The starting design was a 122-residue nanobody that sat with all three CDR loops against a cysteine-rich CPCC protein from Gammaproteobacteria. All structures and effects on binding described here were computed, not measured.

Target sequence: MFLDMREESRTVECPCCGYICLKSGEYGEICQICYWEYDEEVEFRGTNPSVLNHGLTLIEARNNFDQFGACEERLVQYCLPPEARKEYKHVSET

Starting nanobody: QVQLQESGGGSVQAGGSLKLSCAASGRTSRIAVMGWFRQAPGQDREFVATILLNGNTDYADSVKGRFTISRDNAKNTGYLQMNSLKPEDTAVYYCAAGKPPRYSGDIEYDYWGQGTQVTVSS

Predicted starting complex, target first:
């Protein structure tokens, strides 16, 4: 039975960048692609500030990712480069 | 709630090599940076090397070309390969883990191991 060669391959969507790149989606898990810290208190529509992300809203983070490739511009240097992101599926690829 | 445990320290003659390991356990999903520091008796703690989740590394000038930091994410373990060791490398080596800086230029290391002794004799 190989079911869990740790199906912990990344199976949870990051709500900021849309990649299926989180292991568990637990509070504070850091997305490798955009550096959003997973915050279960953030509404799906994303208008409330995230305490974990220092007041950033999910809408702001998504806009930053679209523009810079990270949830905040200054974090781009820590994120996976675009070519490495191909290991992960994006929710738009269904 | 991250625990870090170093291993691989010991004694070696100058010119020798050692490989340190740092095993992380607990809520490791909150770690984006892993690093090594060292402290010799009577000295301030000194930065040695750091590695980011994206694989980027940085080294203190005193160890460049001799030390290599690496990470095995599947094992939640970091490594410090130390080659061409000198007596000046004698210290307690600490593993540390944290996140990228938010406002300052310095990484904030929230978690520390207990240290492992490295002794390099001439």
């Amino acid at each position: 039975m190989f079911l869990d060669m740790r199906e912990e391959s990344r199976t949870v969507e990051c709500p900021c960048c849309g990649y299926i790149c989180l292991k568990s989606g637990e509070y504070g898990e850091i997305c490798q692609i955009c550096y959003w810290e997973y915050d279960e208190e953030v509404e799906f529509r994303g208008t409330n500030p995230s305490v974990l992300n220092h007041g950033l809203t999910l809408i702001e983070a998504r806009n930053n990712f679209d523009q810079f490739g990270a949830c905040e511009e200054r974090l781009v240097q820590y994120c996976l480069p675009p070519e490495a992101r191909k290991e992960y599926k994006h929710v738009s690829e269904t | 709630q991250v625990q870090l445990q170093e291993s691989g320290g010991g004694s070696v003659q100058a010119g020798g090599s050692l490989k340190l390991s740092c095993a992380a356990s607990g809520r490791t999903s909150r770690i984006a940076v892993m690093g090594w520091f060292r402290q010799a008796p009577g000295q301030d703690r000194e930065f040695v090397a750091t590695i980011l989740l994206n694989g980027n590394t940085d080294y203190a000038d005193s160890v460049k070309g001799r030390f290599t930091i690496s990470r095995d994410n599947a094992k939640n373990t970091g490594y410090l390969q130390m080659n061409s060791l000198k007596p000046e490398d004698t210290a307690v080596y600490y593993c540390a883990a944290g996140k990228p800086p938010r406002y300052s230029g310095d990484i904030e290391y929230d978690y520390w191991g207990q240290g492992t002794q490295v002794t390099v004799s001439s």

Numbering runs sequentially along each chain, with no antibody scheme, and residues are the nanobody's unless marked as the target's. In CDR1, R27 formed a salt bridge with target E26 and a hydrogen bond to the backbone of target Y27, while S29 contacted target E26, E29 and I30, and A32 rested on target Y35. In CDR2, L52 lay against target Y78 and L53 against target Q32, and N54 hydrogen-bonded to the backbone of target Q77 and Y78. In CDR3, K99 paired with target E37, P100 rested on target Y35 and Y78, and P101 and R102 reached target R74, with R102 also meeting target H54. Each mutant was built on the best design so far, called the parent, and compared with it.

When N54F+K99Q was introduced into the starting design, predicted binding declined. Phenylalanine has no amide to hydrogen-bond to the backbone of target Q77 and Y78, and glutamine lacks the charge that had paired K99 with target E37. Either loss could have mattered, but the mutant could not be placed reliably on the target.

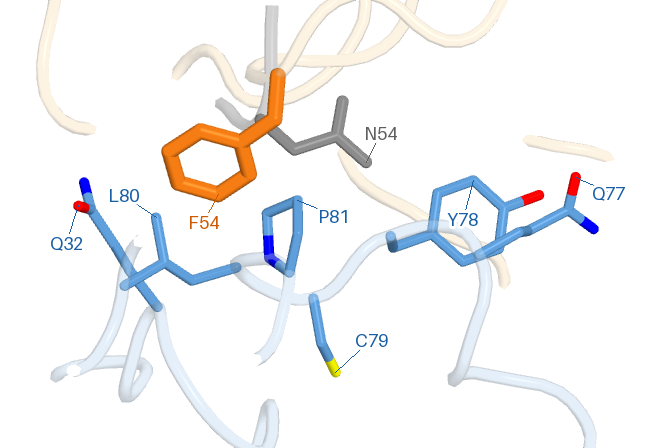
N54F beside target Q77, Y78 and L80, with the old side chain gray, the new one orange and target residues blue. Only one of the repeated predictions is pictured each time, with dashes for its possible hydrogen bonds; the text counts only contacts that most of the models share.

N54K+P101F was compared with the same parent, and its predicted binding was far worse. Lysine replaced the short amide beside target Q77 and Y78, and a bulky ring replaced the proline whose backbone bonded to target R74. No dependable structure emerged to show which site suffered.

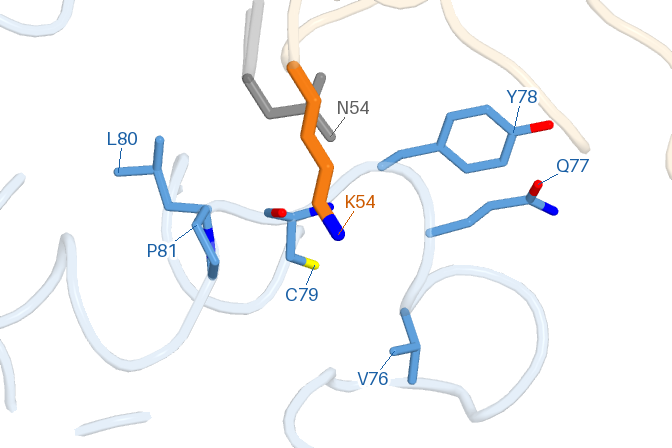
N54K near target Q77, Y78, C79 and L80.

The affinity of L53R+R102D was estimated to be higher than the parent's, and both mutations were carried forward. The nanobody shifted on the target. Where L53 had met only target Q32, R53 also lay along target Y78, C79 and L80 and hydrogen-bonded to the backbone of that tyrosine. D102 gave up the arginine's bonds to target H54 and R74, while in CDR1, S29 left target E26 and, with R30, settled against target I30. Arginine's reach and polar tip at 53 offered a plausible explanation, although neither mutation was tested alone.

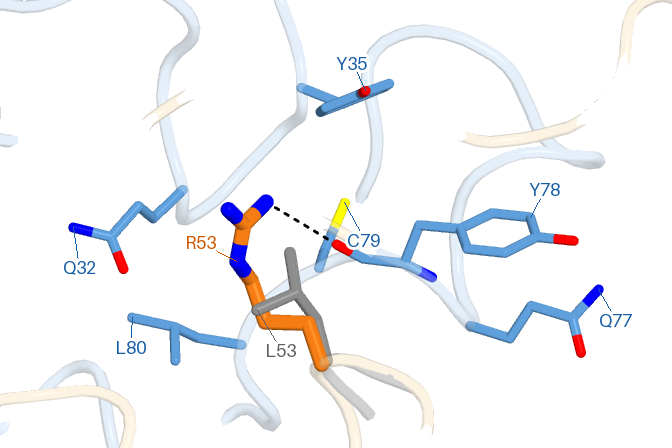
L53R among target Q32, Y78, C79 and L80, with the old binder laid onto the new pose.

For L52K, binding was expected to be stronger than the parent's, and this mutant became the new parent. Lysine kept the leucine's contacts with target Q77 and Y78 and added a hydrogen bond to the glutamine. Nearby, N54 gained a backbone hydrogen bond with target C79. Lysine probably suited this CDR2 site because its hydrocarbon stem could stand in for leucine while its amine reached a polar partner.

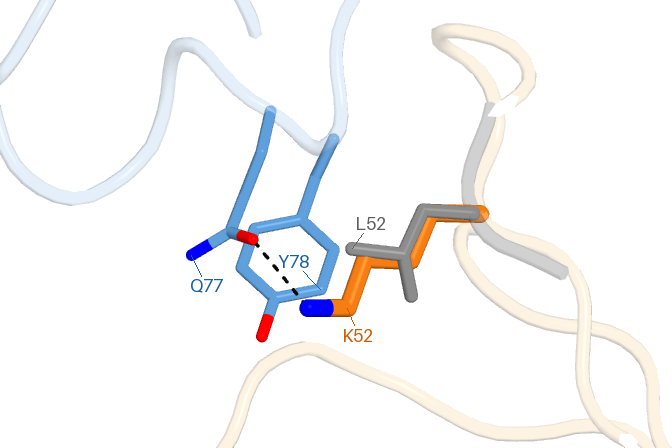
L52K beside target Q77 and Y78.

When R27P+R30Q was introduced into CDR1, modelled binding declined. Proline lost the arginine's hold on target Y27. Q30 still lay against target I30 and made a backbone bond to target Y35, but the salt bridge to target E37 and the hydrogen bond to target G28 were gone. New contacts from Y103 to target E72 and R74 apparently did not compensate.

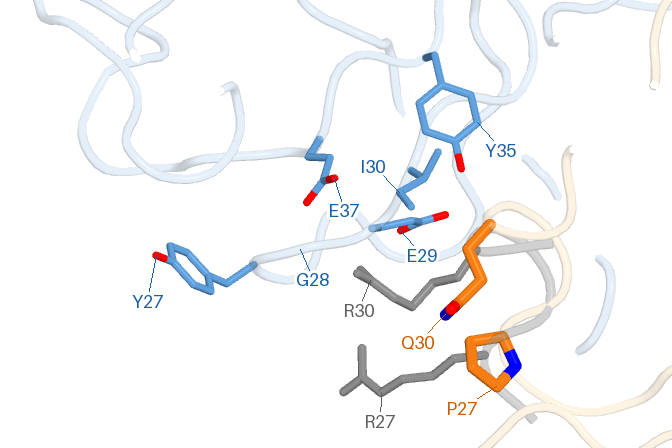
R27P+R30Q near target Y27, G28, I30 and E37.

R27F+N54E was judged far worse than the parent in predicted binding, and its placement was uncertain. Phenylalanine could not supply the hydrogen bond that R27 had made to the backbone of target Y27. Glutamate brought a longer, charged side chain to where N54 paired with the main chain of target Q77 and C79, possibly an awkward fit beside backbone carbonyls.

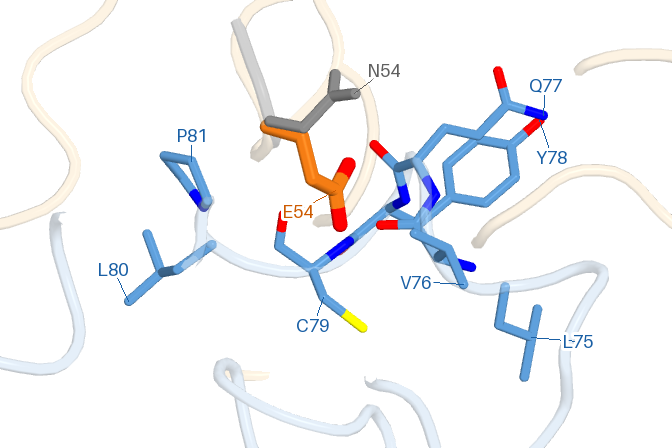
N54E near target Q77, Y78 and C79, with the mutant laid onto the parent's pose.

The affinity of K99R was estimated to be close to the parent's, so lysine stayed. In this parent, K99 in CDR3 no longer paired with target E37 and only grazed target Y35, as did the arginine. P101 lost its contact with target Y78, but exchanging two positive residues at the edge of the interface seemed to matter little.

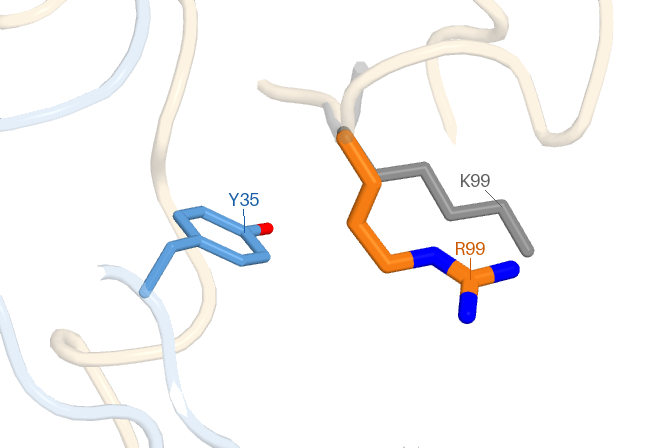
K99R beside target Y35.

For S29Y+P100N, binding was expected to be far weaker than the parent's. The small S29 had fitted against the backbone of target G28 and I30, and P100 had rested on target Y35, L75 and Y78. Tyrosine may have crowded the first site, and polar asparagine may have matched the hydrophobic second site poorly, but there was no trustworthy complex in which to check.

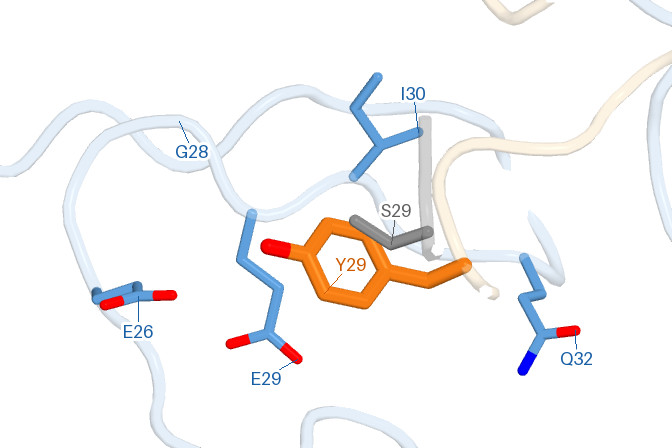
S29Y beside target G28, E29 and I30.

When R53Y was introduced alone, predicted binding fell sharply, and no convincing binding arrangement was found. R53 had stretched across target Q32, Y78, C79 and L80 while donating a hydrogen bond to the target backbone. A rigid, neutral ring probably could not follow the same path, which suggested that this position needed more than a large side chain.

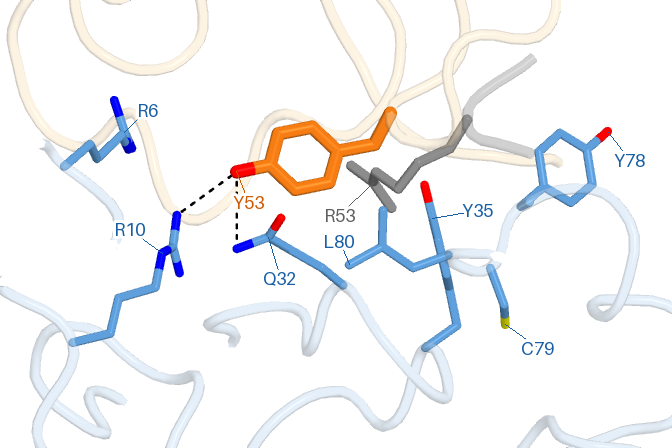
R53Y among target Q32, Y78, C79 and L80.

N54H was compared with the parent, and its computed binding was worse. Histidine preserved the backbone pairing with target Q77 and C79 and added contacts with target V76 and P81. In CDR1, however, R27 and S29 lost their hydrogen bonds to the backbone of target Y27 and I30. The local contacts did not explain the decline, though the larger ring may have altered how the other loops sat.

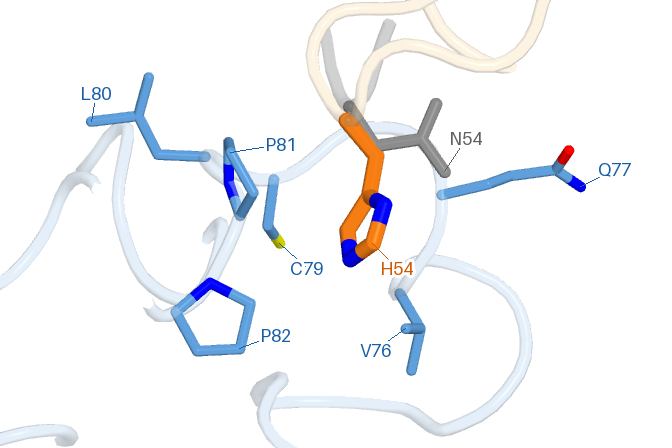
N54H near target V76, Q77, C79 and P81.

The affinity of R27L+A32G was estimated to be lower than the parent's. Leucine lost the contacts with target Y27 and only brushed target G28, while glycine removed the methyl group that had rested on target Y35 and Y78. V33 and P101 also came away from target Y78, so poorer coverage of the tyrosines may have added to the cost of the missing hydrogen bond.

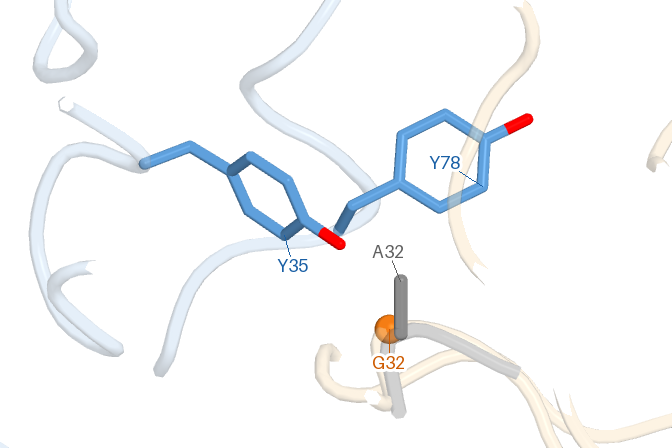
A32G beside target Y35 and Y78.

For P100L+P101V, much weaker binding than the parent's was expected. Between them, these CDR3 prolines had covered target Y35, L75 and Y78 and made a backbone hydrogen bond to target R74. Both replacements were hydrophobic, yet the mutant had no well-defined position on the target. Shape or backbone restraint at one or both sites therefore seemed to matter beyond hydrophobicity.

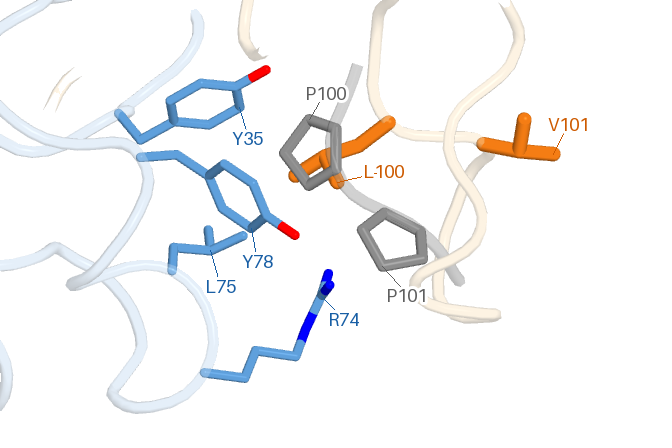
P100L+P101V near target Y35, R74, L75 and Y78.

When R30Y+R53F was introduced, modelled binding dropped steeply, and the complex became too uncertain to interpret. Neutral rings could reproduce neither the salt bridge from R30 to target E37 nor, in phenylalanine's case, the hydrogen bond from R53 to the backbone of target Y78. The result agreed with R53Y, but the share due to R30Y remained unknown.

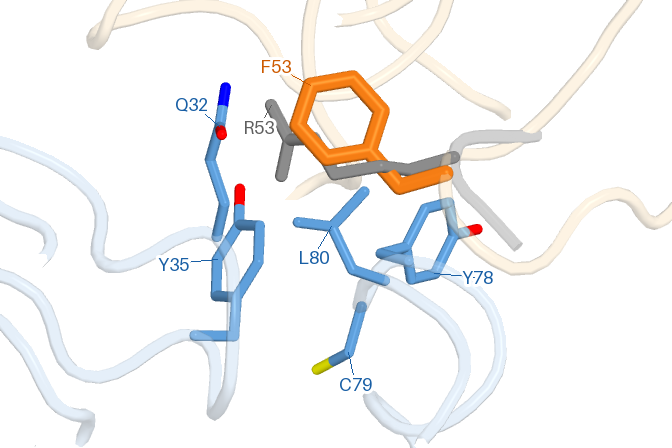
R53F among target Q32, Y35, Y78 and L80.

R27Y+R30S was judged worse than the parent in predicted binding. The new tyrosine found hydrogen bonds to the backbone of target G28 and I30, but the short, neutral serine hardly reached the target and lost the salt bridge to its E37. S29 also lost its grip on target I30, so CDR1 appeared to give up more than it gained.

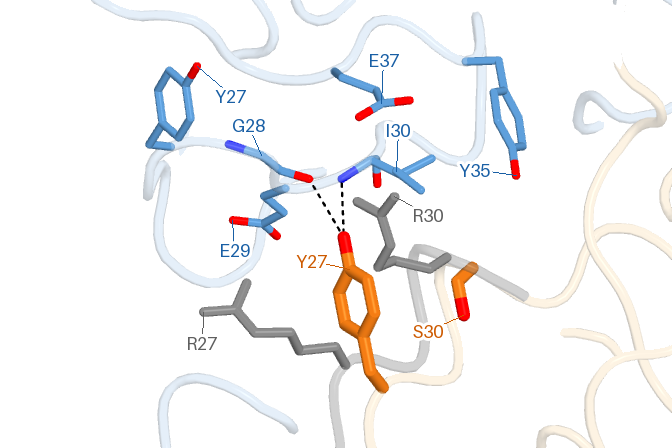
R27Y+R30S near target G28, I30, Y35 and E37.

The affinity of R27Q+R53L was estimated to be below the parent's. Q27 made no lasting contact. L53 still touched target Q32, Y78, C79 and L80 but could not form the arginine's hydrogen bond, and R30 lost its salt bridge to target E37. With the packing at 53 preserved, the lost polar contacts were a likely cause, though the two mutations could not be separated.

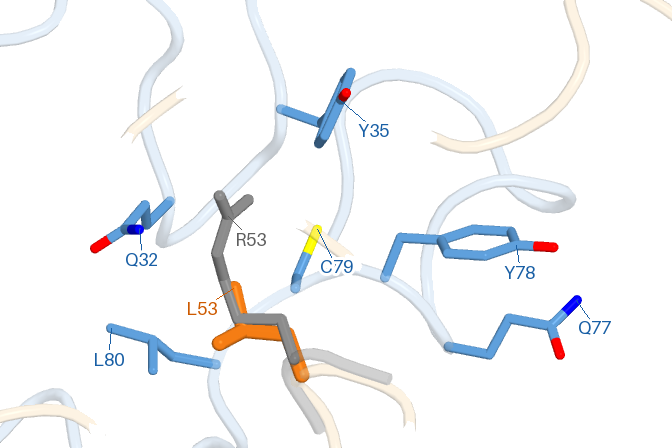
R53L among target Q32, Y78, C79 and L80.

For A32F, binding was expected to be weaker than the parent's. Phenylalanine kept the contacts with target Y35 and Y78 and reached target I30, but the nanobody moved. Although R53 and D102 formed new hydrogen bonds, R27 and S29 lost theirs to the backbone of target Y27 and I30. The ring was probably too large for the space that alanine had filled.

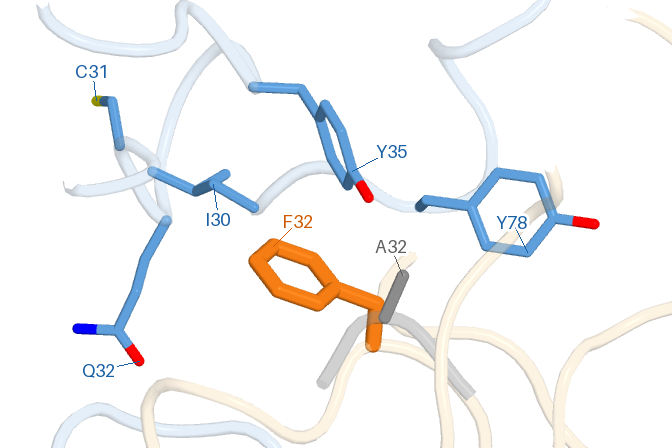
A32F beside target I30, Y35 and Y78.

When K52A+R53L was introduced into CDR2, predicted binding declined greatly, and the nanobody changed position. Alanine lost the hydrogen bond to target Q77 and scarcely met target Y78. Leucine lay against target Q32 and Y35, leaving the stretch from target Y78 to L80. Shortening both side chains and removing their charges apparently undid much of this loop's hold.

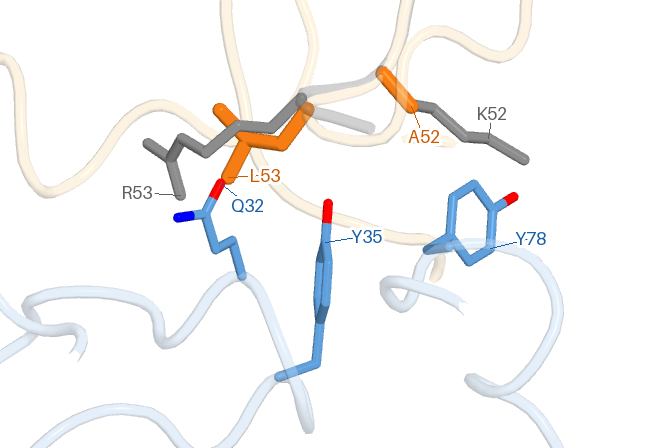
K52A+R53L near target Q32, Y35 and Y78, with the old binder laid onto the new pose.

A32N+N54D was set against the parent, and its computed binding was far worse, with no reliable placement on the target. Asparagine put a larger, polar group where alanine had met target Y35 and Y78. Aspartate kept the shape of N54 but brought a negative charge close to the backbone of target Q77 and C79. Either could have been unfavorable.

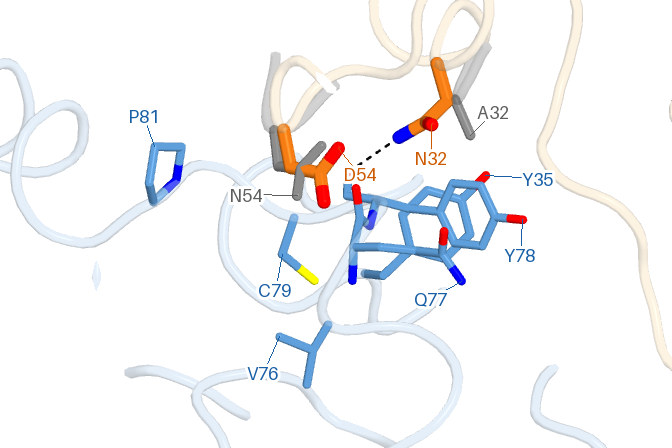
A32N+N54D near target Y35, Q77, Y78 and C79.

The affinity of P101S+S104G was estimated to be higher than the parent's, and both CDR3 mutations were kept. S101 retained the backbone hydrogen bond to target R74 but not the proline's contact with target Y78. G104 only skimmed target R74, where serine had made no consistent contact. Around them, D102 gained packing and a hydrogen bond with target H54, and I107 reached target Y78, while P100 left target L75. A more flexible loop may have let these neighbors settle better, but neither mutation could be credited alone.

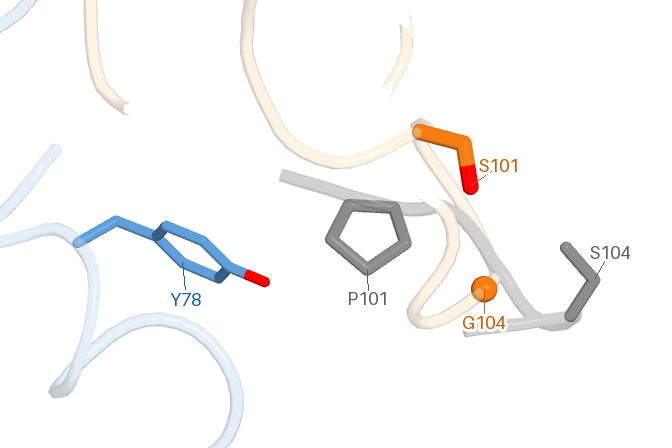
P101S+S104G near target Y78.

The best design overall thus carried L52K+L53R+P101S+R102D+S104G. Its predicted binding was far better than the starting design's, and its interface was modelled with moderate confidence.

Final nanobody: QVQLQESGGGSVQAGGSLKLSCAASGRTSRIAVMGWFRQAPGQDREFVATIKRNGNTDYADSVKGRFTISRDNAKNTGYLQMNSLKPEDTAVYYCAAGKPSDYGGDIEYDYWGQGTQVTVSS

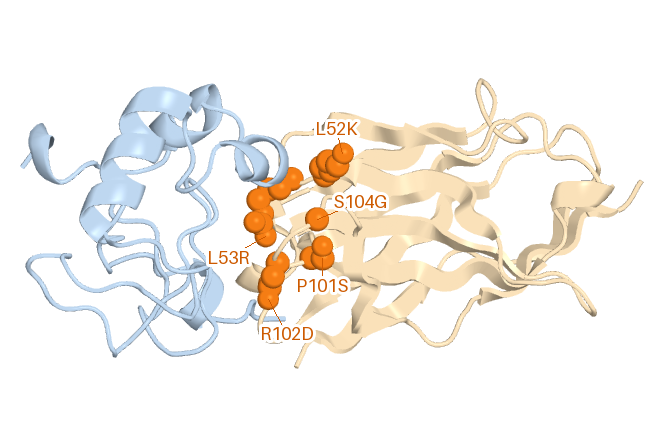
The whole final complex, with the target pale blue, the nanobody pale orange and side chains that differ from the start as orange spheres.

Taken together, the predictions favored a binder that surrounded target Y35 and Y78 and hydrogen-bonded to the exposed backbone on either side. In CDR2, that meant long, flexible hydrogen-bond donors, K52 for target Q77 and R53 for the surface formed by target Q32 and Y78 to L80, followed by a compact, neutral N54 pairing with the target's main chain. In CDR1, they favored a small S29 against target I30, R30 for the salt bridge to target E37, and alanine at 32, beside V33, against the tyrosines. In CDR3, they favored keeping P100 on the tyrosines, with the combination of S101 and G104 in a loop that brought D102 to target H54 and I107 to target Y78. Framework N73 and N76 also met target L80 and E7, respectively, but were never varied.

The clearest things to avoid, on the evidence of single mutations, were aromatic rings at 32, 53 and 54. Every mutant that replaced R27, S29, R30 or P100, or put a charge at 54, was also predicted to bind worse, although each carried a second mutation, and R27 was not among the final design's main contacts. Extra contacts from a bulkier side chain were not favored when CDR1 lost its hydrogen bonds to the target backbone in exchange.